# Fitting a minibinder to the surface of DinB

The surface covered here belongs to the putative damage-inducible protein DinB from Bacillaceae. It comprises the end of an early helix, the loop running out of it, and a neighbouring helix end and loop near the C-terminus. An 80-residue minibinder lies across it, using its N-terminal loop and its first, third and fourth helices.

Target sequence: MKQSAIGLVEYHCWATKKILSYLQVLPRNVLTLPINNVFPNIESVLVHMLAVDELWLERMKGNEQSEIEEKYGWPVKQFILAYDRFLEDLRNFVSHAGDVNAVVSYMNGKGEKGTNTILEIIYHIVNQGAYHRGNISVMLHQAGYDSIATDYIHFLKENE

Starting binder: QEKLLYSSEELKTIYDAFAKSQDPEAQERARLLKSIIDSGIDPSSPEAQKAILEAAKALLDYPEVFKEAAEFMSDERESR

Backbone model:
Amino acid sequence: MKQSAIGLVEYHCWATKKILSYLQVLPRNVLTLPINNVFPNIESVLVHMLAVDELWLERMKGNEQSEIEEKYGWPVKQFILAYDRFLEDLRNFVSHAGDVNAVVSYMNGKGEKGTNTILEIIYHIVNQGAYHRGNISVMLHQAGYDSIATDYIHFLKENE
Amino acid sequence: QEKLLYSSEELKTIYDAFAKSQDPEAQERARLLKSIIDSGIDPSSPEAQKAILEAAKALLDYPEVFKEAAEFMSDERESR
């Protein structure tokens, strides 16, 4: 189970870095281009993704009172560096985790207590990452660009 | 939906990145971008934009030059 959690985290790291790299070589202001959708632009999706990921990592570390913190308006370079640091921290956390079935307690935004295992939280991080990359893929298409493949099978093929 | 276009500065940045590589395929991509630059074709034309995008996507296969190009393009966005 721990080896599978490590593999899922490696997938999340690969997929996140790949889409961030692609966005960096598109024309300037692509992140802030207004798009008619639930998220107003690609930047808002990315800011949300990192904030939720950081929240869950802090919860897994035992910080029950952690709250979501969205980092809007950052220079692109600083945001990319923050995401890279998060991904390294996540990788280090899972590789040093003792028991991935250990229960984590946290307080949600409504003041309600939640409990989940480390493994469940890792699955959530990875699945939410795929969900939001799907949103970004649609938004890229709306902006006139191809999406880029970040499917799990592509990860496996590239890391044979 | 509004479509963003690569600028002449972004075209030059992508060209410069490929031109630094010793890889023959990277050099061929540099040659193609150079022909756009030297021809005086308006970089906003659909034909030029398609070629620039394909070259920009190919940067993902050249990690050593990708990082430098991405940082330069990001710095231009910051310097406003």

All structures and binding effects here are computed, and none has been tested experimentally. Each mutant is made from, and compared with, the best design so far, the incumbent. Mutated residues are always the binder's, and their contact partners are the target's.

## 1. p.Leu4Gly + p.Phe66Tyr

Leu4 nestles among target Pro27, Asn29, Val30 and Leu33, while Phe66 rests on Ser21 and Val25. The pair is expected to leave affinity about the same, so the incumbent stays. Gly4 keeps only the backbone hydrogen bond to target Tyr145. Tyr66 retains its packing and adds a hydrogen bond to Gln24, perhaps offsetting the lost leucine.

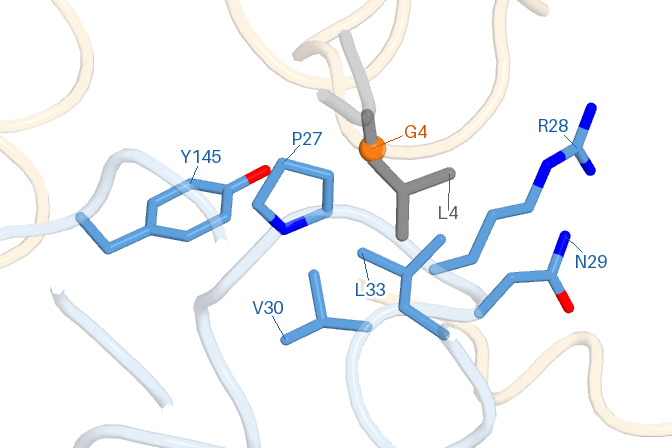
Position 4 in p.Leu4Gly, with the old side chain gray, the new residue orange, and target residues including Pro27, Val30 and Leu33 blue. Here and below, any dashes link polar atoms that lie close in one sampled model; only those that persist from model to model count as bonds in the text.

## 2. p.Glu25Lys + p.Leu53Asn

Glu25 makes no persistent contact, and Leu53 leans on target Tyr145. The modelled complex binds far more tightly, and this mutant becomes the incumbent. Asn53 still touches Tyr145 but also hydrogen-bonds to Tyr22 and the Asp146 backbone. Binder Lys57 trades its Asp146 salt bridge for contacts with Ser147 and Ile148. A small amide plausibly suits this loop's exposed polar groups, although Lys25, still out of contact, could contribute indirectly.

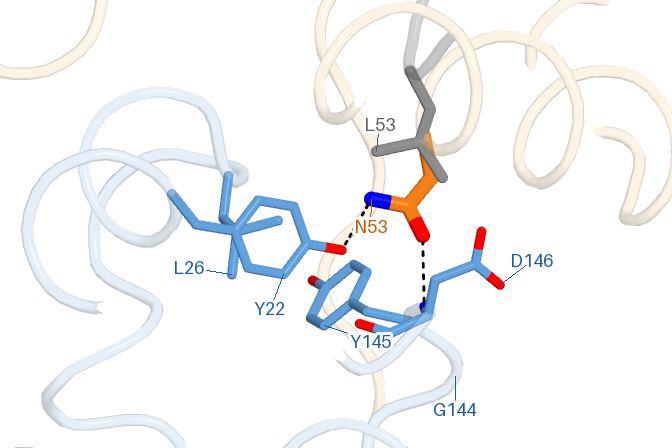
The p.Leu53Asn site beside target Tyr22, Tyr145 and Asp146.

## 3. p.Leu4Gly + p.Met73Phe

Leu4 contacts target Asn29, Val30 and Leu33. Met73 covers Val25 and bonds through its backbone to Arg28. This binder is predicted to engage the target less tightly than the incumbent and is set aside. Phe73 stays on Val25 without the Arg28 bond, and Gly4 gives up the leucine's packing, which seems the likelier cost.

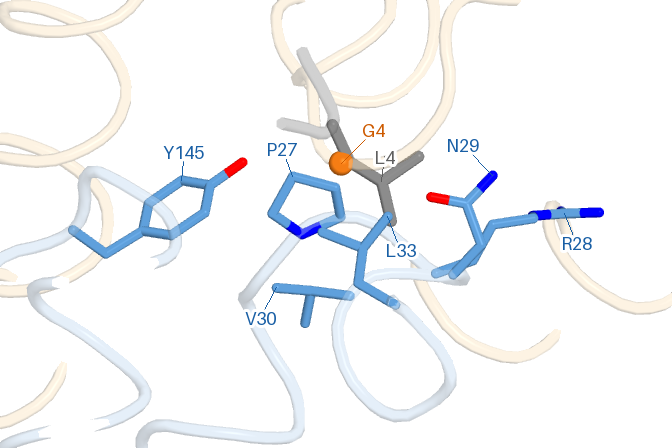
The p.Leu4Gly site facing target Asn29, Val30 and Leu33.

## 4. p.Leu4Met + p.Glu10Ser

Leu4 sits against target Val30 and Leu33, while Glu10 touches Pro27 and hydrogen-bonds to the Arg28 backbone. Predicted binding falls sharply, and neither mutation is kept. Met4 is hydrophobic yet holds only the backbone bond to Tyr145, and Ser10 appears too short to reach the target. Either loss could loosen the grip on this loop.

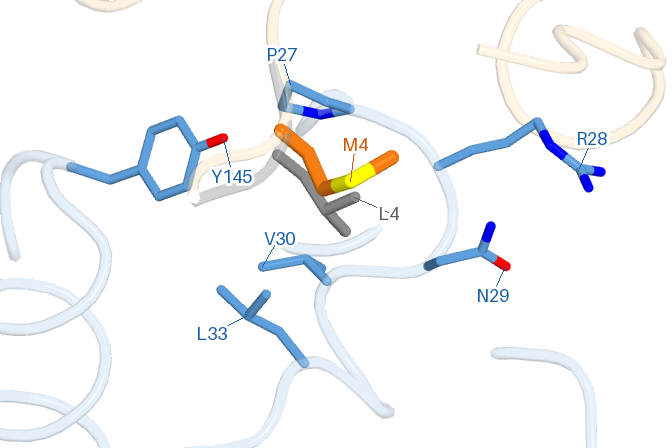
The p.Leu4Met site near target Pro27, Val30 and Leu33.

## 5. p.Glu10Tyr + p.Glu76Ile

Glu10 meets target Pro27 and Arg28, and Glu76 touches Pro75. These mutations are expected to lower affinity greatly and are dropped. Ile76 loses contact. Tyr10 packs against Leu26 and Pro27 and bonds to the Val25 backbone, while binder Tyr6 loses its Val25 bond and Leu26 contact. The new ring seems to compete with the existing one.

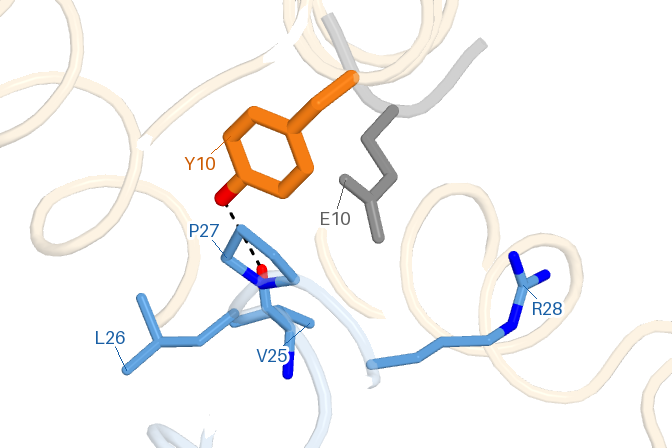
The p.Glu10Tyr site along target Val25, Leu26, Pro27 and Arg28.

## 6. p.Gln1Val + p.Ser79Gln

Gln1 hydrogen-bonds to the backbone of target Pro34 and Asn36 and touches Ile35, whereas Ser79 has no regular partner. The complex is computed to bind less tightly, leaving the incumbent in place. Neither new residue holds a contact. Losing the N-terminal attachment may matter, but the pair does not isolate it.

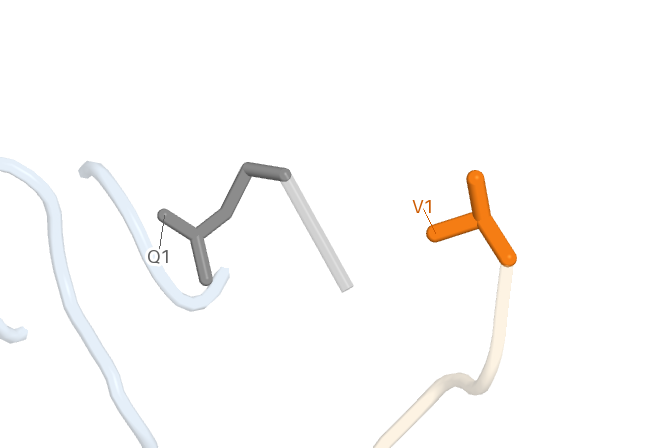
The p.Gln1Val site, with the old binder laid onto the new pose and no target residue close enough to draw.

## 7. p.Leu5Ala + p.Glu76Ile

Leu5 only grazes target Pro27, and Glu76 lies against Pro75. This binder is predicted to engage less tightly than the incumbent and is discarded. Ala5 remains marginal, Ile76 lets go, and binder Gln1 loses its Pro34 bond. Binder Arg77 gains contacts with Gln24, Leu26 and Arg28, however, so the contacts give no clear explanation.

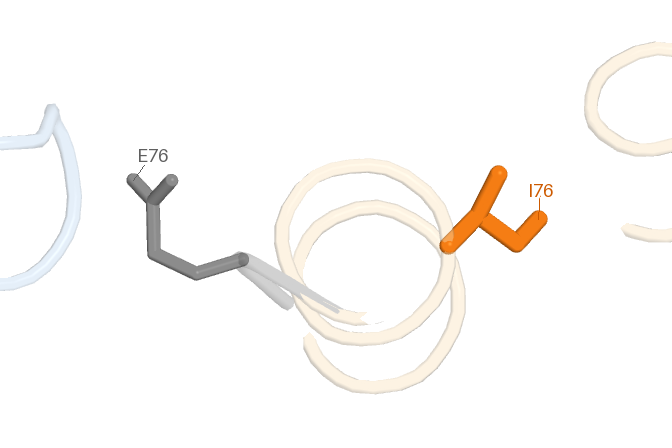
The p.Glu76Ile site, with the old binder superposed on the new pose and no target residue within drawing range.

## 8. p.Leu60His + p.Ala70Gln

Leu60 lies on target Ser21 and Tyr22, and Ala70 on Gln24. Modelled binding is much reduced, so the incumbent stands. The mutant finds no reliable docking position, leaving new contacts unknown. Both mutations put more polar groups against the target helix, where they may be hard to bury.

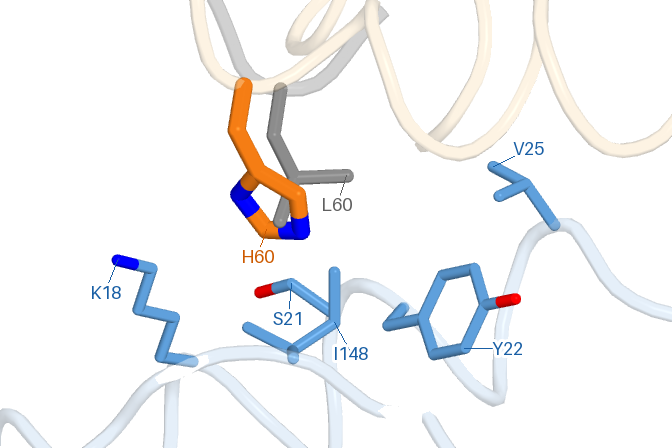
The p.Leu60His site beside target Ser21, Tyr22, Val25 and Ile148.

## 9. p.Lys3Glu + p.Leu4Met

Lys3 touches target Ala143, and Leu4 contacts Asn29, Val30 and Leu33. The pair is expected to weaken affinity severely and is not retained. Glu3 shifts to Asn29, while Met4 packs only against Leu33. Methionine again seems a poor stand-in for branched leucine, though the neighbouring charge reversal may share responsibility.

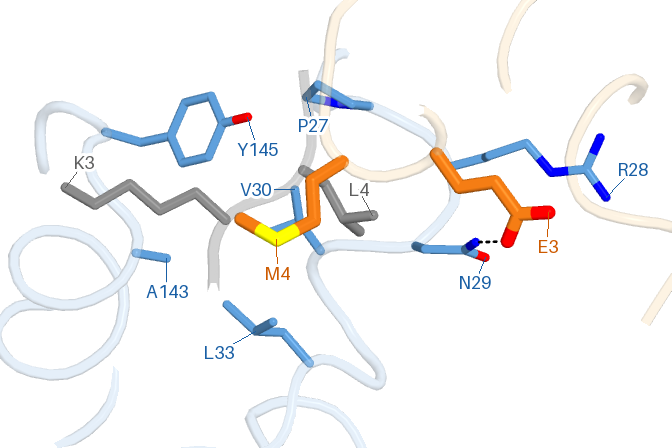
The p.Lys3Glu + p.Leu4Met sites among target Asn29, Val30, Leu33 and Ala143.

## 10. p.Lys57Ile + p.Phe66Ser

Lys57 stretches along target Tyr22 and Ile148 and bonds to the Ser147 backbone. Phe66 covers Ser21 and Val25. The complex is predicted to bind far less tightly, and the incumbent remains. No dependable binding geometry emerges. Isoleucine cannot supply lysine's hydrogen bond, and serine probably leaves Val25 poorly covered.

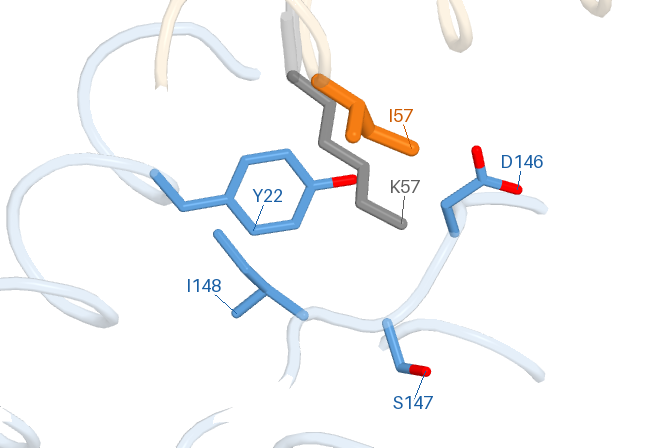
The p.Lys57Ile site near target Tyr22, Ser147 and Ile148, with the mutant laid onto the earlier design's pose.

## 11. p.Ala69Val + p.Met73Phe

Ala69 has no lasting contact, while Met73 touches target Val25 and Arg28. This binder is predicted to engage more tightly and becomes the incumbent. Val69 and Phe73 both pack against Val25, and binder Leu4 gains packing on Ala143 and Tyr145, plus a backbone bond to Ala143. Binder Asn53 loses its Tyr22 bond. Fuller burial of Val25 is a plausible reason for the gain, though neither mutation is tested alone.

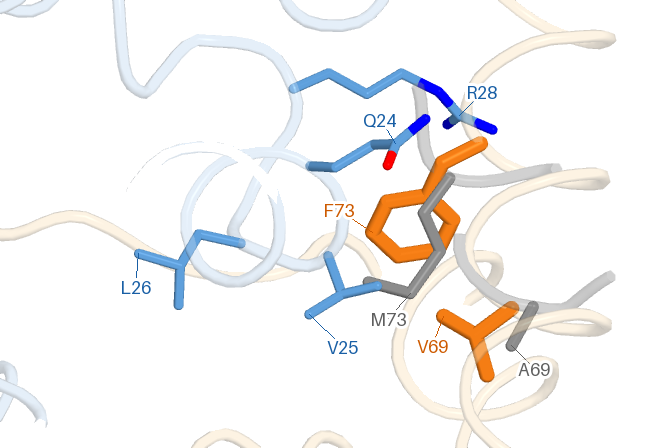
The p.Ala69Val + p.Met73Phe sites around target Gln24, Val25 and Arg28.

## 12. p.Lys3Trp + p.Leu60Pro

Lys3 bonds to the backbone of target Gln142 and touches Ala143. Leu60 contacts Ser21, Tyr22 and Ile148. Computed binding drops steeply, and both mutations are abandoned. The model cannot place this binder with confidence. Proline probably distorts the third helix while removing its leucine contact, and a bulky tryptophan may add to the trouble.

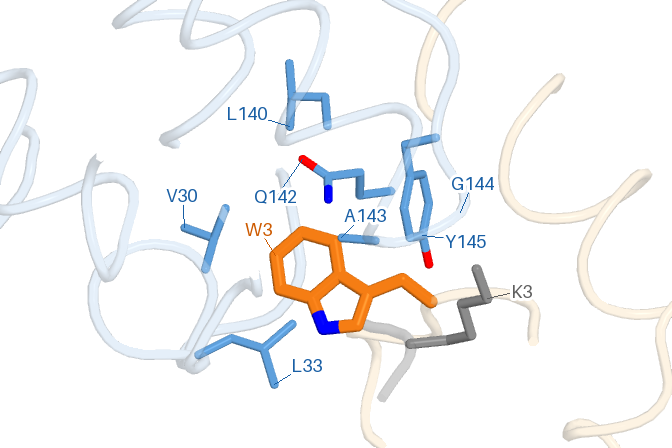
The p.Lys3Trp site near target Gln142 and Ala143, with the mutant superposed on the earlier design's pose.

## 13. p.Glu2Phe + p.Leu4Gly

Glu2 rests on target Leu33. Leu4 now bridges the Pro27–Leu33 stretch and Ala143 and Tyr145. The pair is expected to lower affinity greatly, so the incumbent holds. Phe2 merely brushes Leu33, Gly4 keeps only its Tyr145 bond, and binder Gln1 releases Pro34, Ile35 and Asn36. The N-terminal loop appears to lose its anchor.

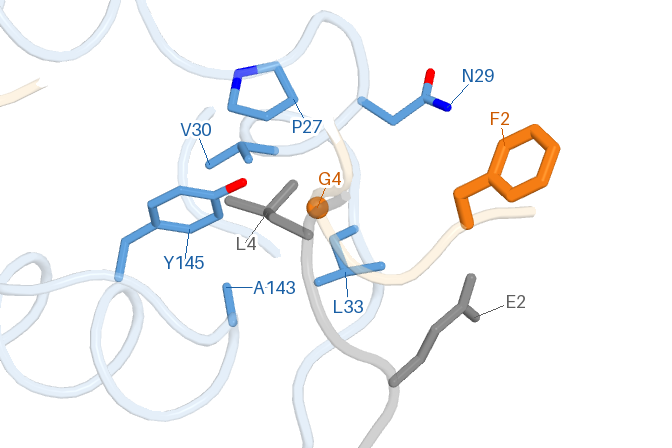
The p.Glu2Phe + p.Leu4Gly sites near target Val30, Leu33 and Tyr145.

## 14. p.Leu4Gly + p.Arg77Asp

Leu4 occupies the same niche, while Arg77 packs against target Arg28 and bonds to its backbone despite their like charges. The modelled complex binds less tightly than the incumbent's and is passed over. Gly4 again sheds its packing. Asp77 offers a complementary charge but makes no stable contact, perhaps because it is too short.

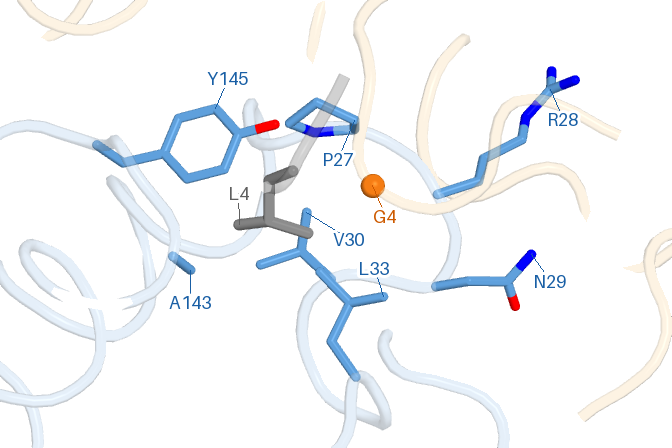
The p.Leu4Gly site amid target Pro27, Val30, Leu33 and Ala143.

## 15. p.Leu4Arg + p.Phe72Tyr

Leu4 spans both target segments, and Phe72 skims Arg28. This binder is expected to engage less tightly than the incumbent, which stays. Tyr72 is just as peripheral. Arg4 retains Val30, Leu33 and the Tyr145 bond but loses the remaining contacts, suggesting that its aliphatic stem only partly replaces leucine.

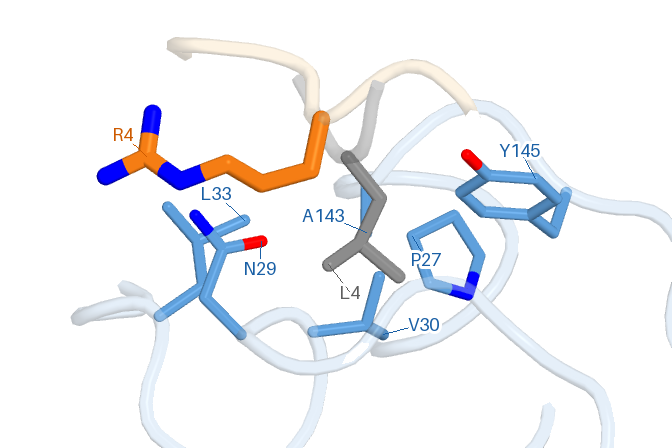
The p.Leu4Arg site between target Val30, Leu33 and Tyr145.

## 16. p.Glu10Trp + p.Phe66Ala

Glu10 now forms a salt bridge with target Arg28 as well as bonding to its backbone, and Phe66 lies over Ser21 and Val25. Predicted binding is drastically reduced, and the pair is rejected. No trustworthy pose results. Tryptophan removes the complementary charge and alanine removes the aromatic cover, and either could be costly.

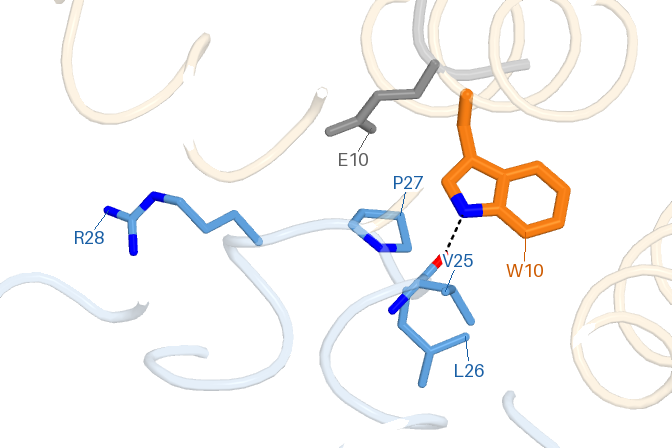
The p.Glu10Trp site alongside target Pro27 and Arg28.

## 17. p.Gln1Leu + p.Phe73Ile

Gln1 holds target Pro34, Ile35, Asn36 and Gln142, while Phe73 sits on Val25. These mutations are expected to leave affinity roughly intact, and the incumbent is retained. Leu1 only grazes Gln142, whereas Ile73 packs against Val25 and Arg28. Position 73 apparently needs no ring, and the glutamine's bonds are either dispensable here or compensated.

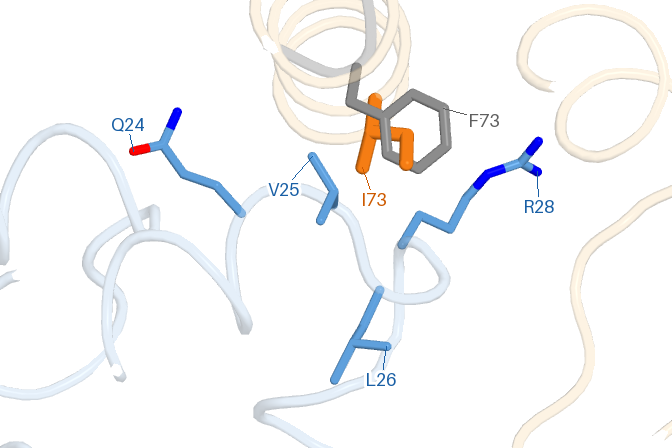
The p.Phe73Ile site beside target Val25 and Arg28.

## 18. p.Gln1Arg + p.Tyr6Lys

Gln1 lies along target Pro34 to Asn36. Tyr6 bonds to the Val25 backbone and packs against Val25, Leu26, Pro27 and Tyr145. The complex is computed to bind far less tightly, and neither mutation survives. Its docking is too uncertain to read contacts. Since position 1 can tolerate change, replacing the well-packed ring with a flexible charge is the stronger suspect.

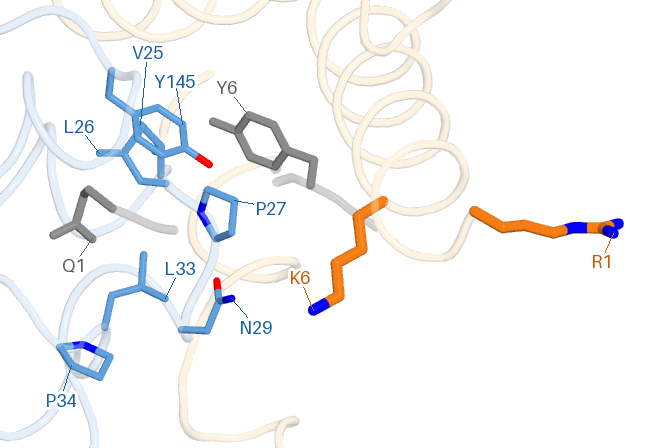
The p.Gln1Arg + p.Tyr6Lys sites near target Val25, Pro27, Pro34 and Tyr145.

## 19. p.Leu4Gly + p.Phe72Tyr

Leu4 is wedged among target Pro27, Val30, Leu33 and Tyr145, and Phe72 has only fleeting contact with Arg28. This binder is predicted to engage less tightly than the incumbent and is not kept. Tyr72 has no regular partner, Gly4 retains just its Tyr145 bond, and binder Gln1 and Glu10 lose contacts too. The vacated leucine site is the likely cause.

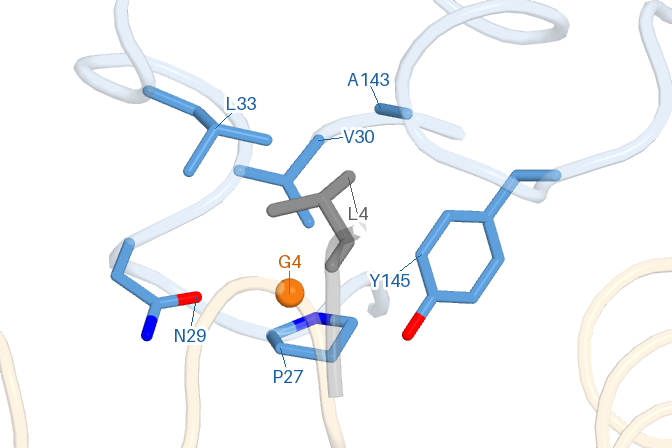
The p.Leu4Gly site bordered by target Pro27, Leu33, Ala143 and Tyr145.

## What this target asks of a binder

The best design is mutant 11, carrying p.Glu25Lys + p.Leu53Asn + p.Ala69Val + p.Met73Phe. Its interface is modelled with confidence, and it is predicted to bind far more tightly than the starting binder.

Final binder: QEKLLYSSEELKTIYDAFAKSQDPKAQERARLLKSIIDSGIDPSSPEAQKAINEAAKALLDYPEVFKEVAEFFSDERESR

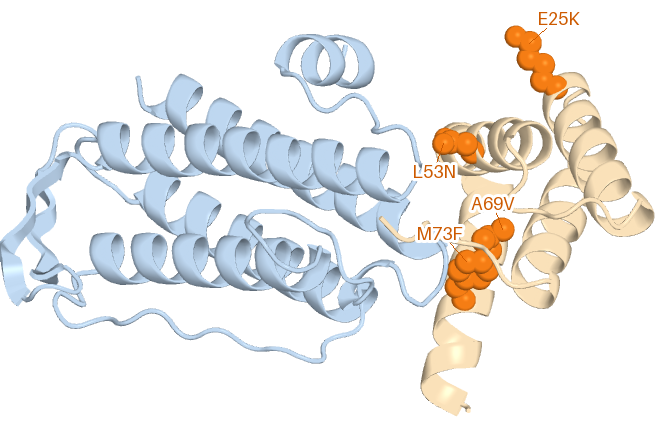
The final complex, with the target pale blue, the binder pale orange and side chains that differ from the start as orange spheres.

Because every mutation came paired, single-position preferences are inferences. The predictions favor hydrophobic cover around target Val25 and its helix, supplied by binder Leu59, Leu60, Phe66, Val69 and Phe73. Tyrosine at 66 and isoleucine at 73 appear tolerable. They also favor leucine at binder position 4, between target Val30, Leu33 and Tyr145, with a tyrosine at 6 lying against Leu26 and Pro27.

Around these patches, the preferred side chains are polar and able to reach their partners: binder Asn53 for the backbone of target Gly144 and Asp146, Lys57 for Asp146 and Ile148, and Glu10 for Arg28. The predictions argue against replacing Leu4 or Tyr6, shrinking residue 66, putting histidine or proline at 60, or exchanging Glu10 for serine or an aromatic ring.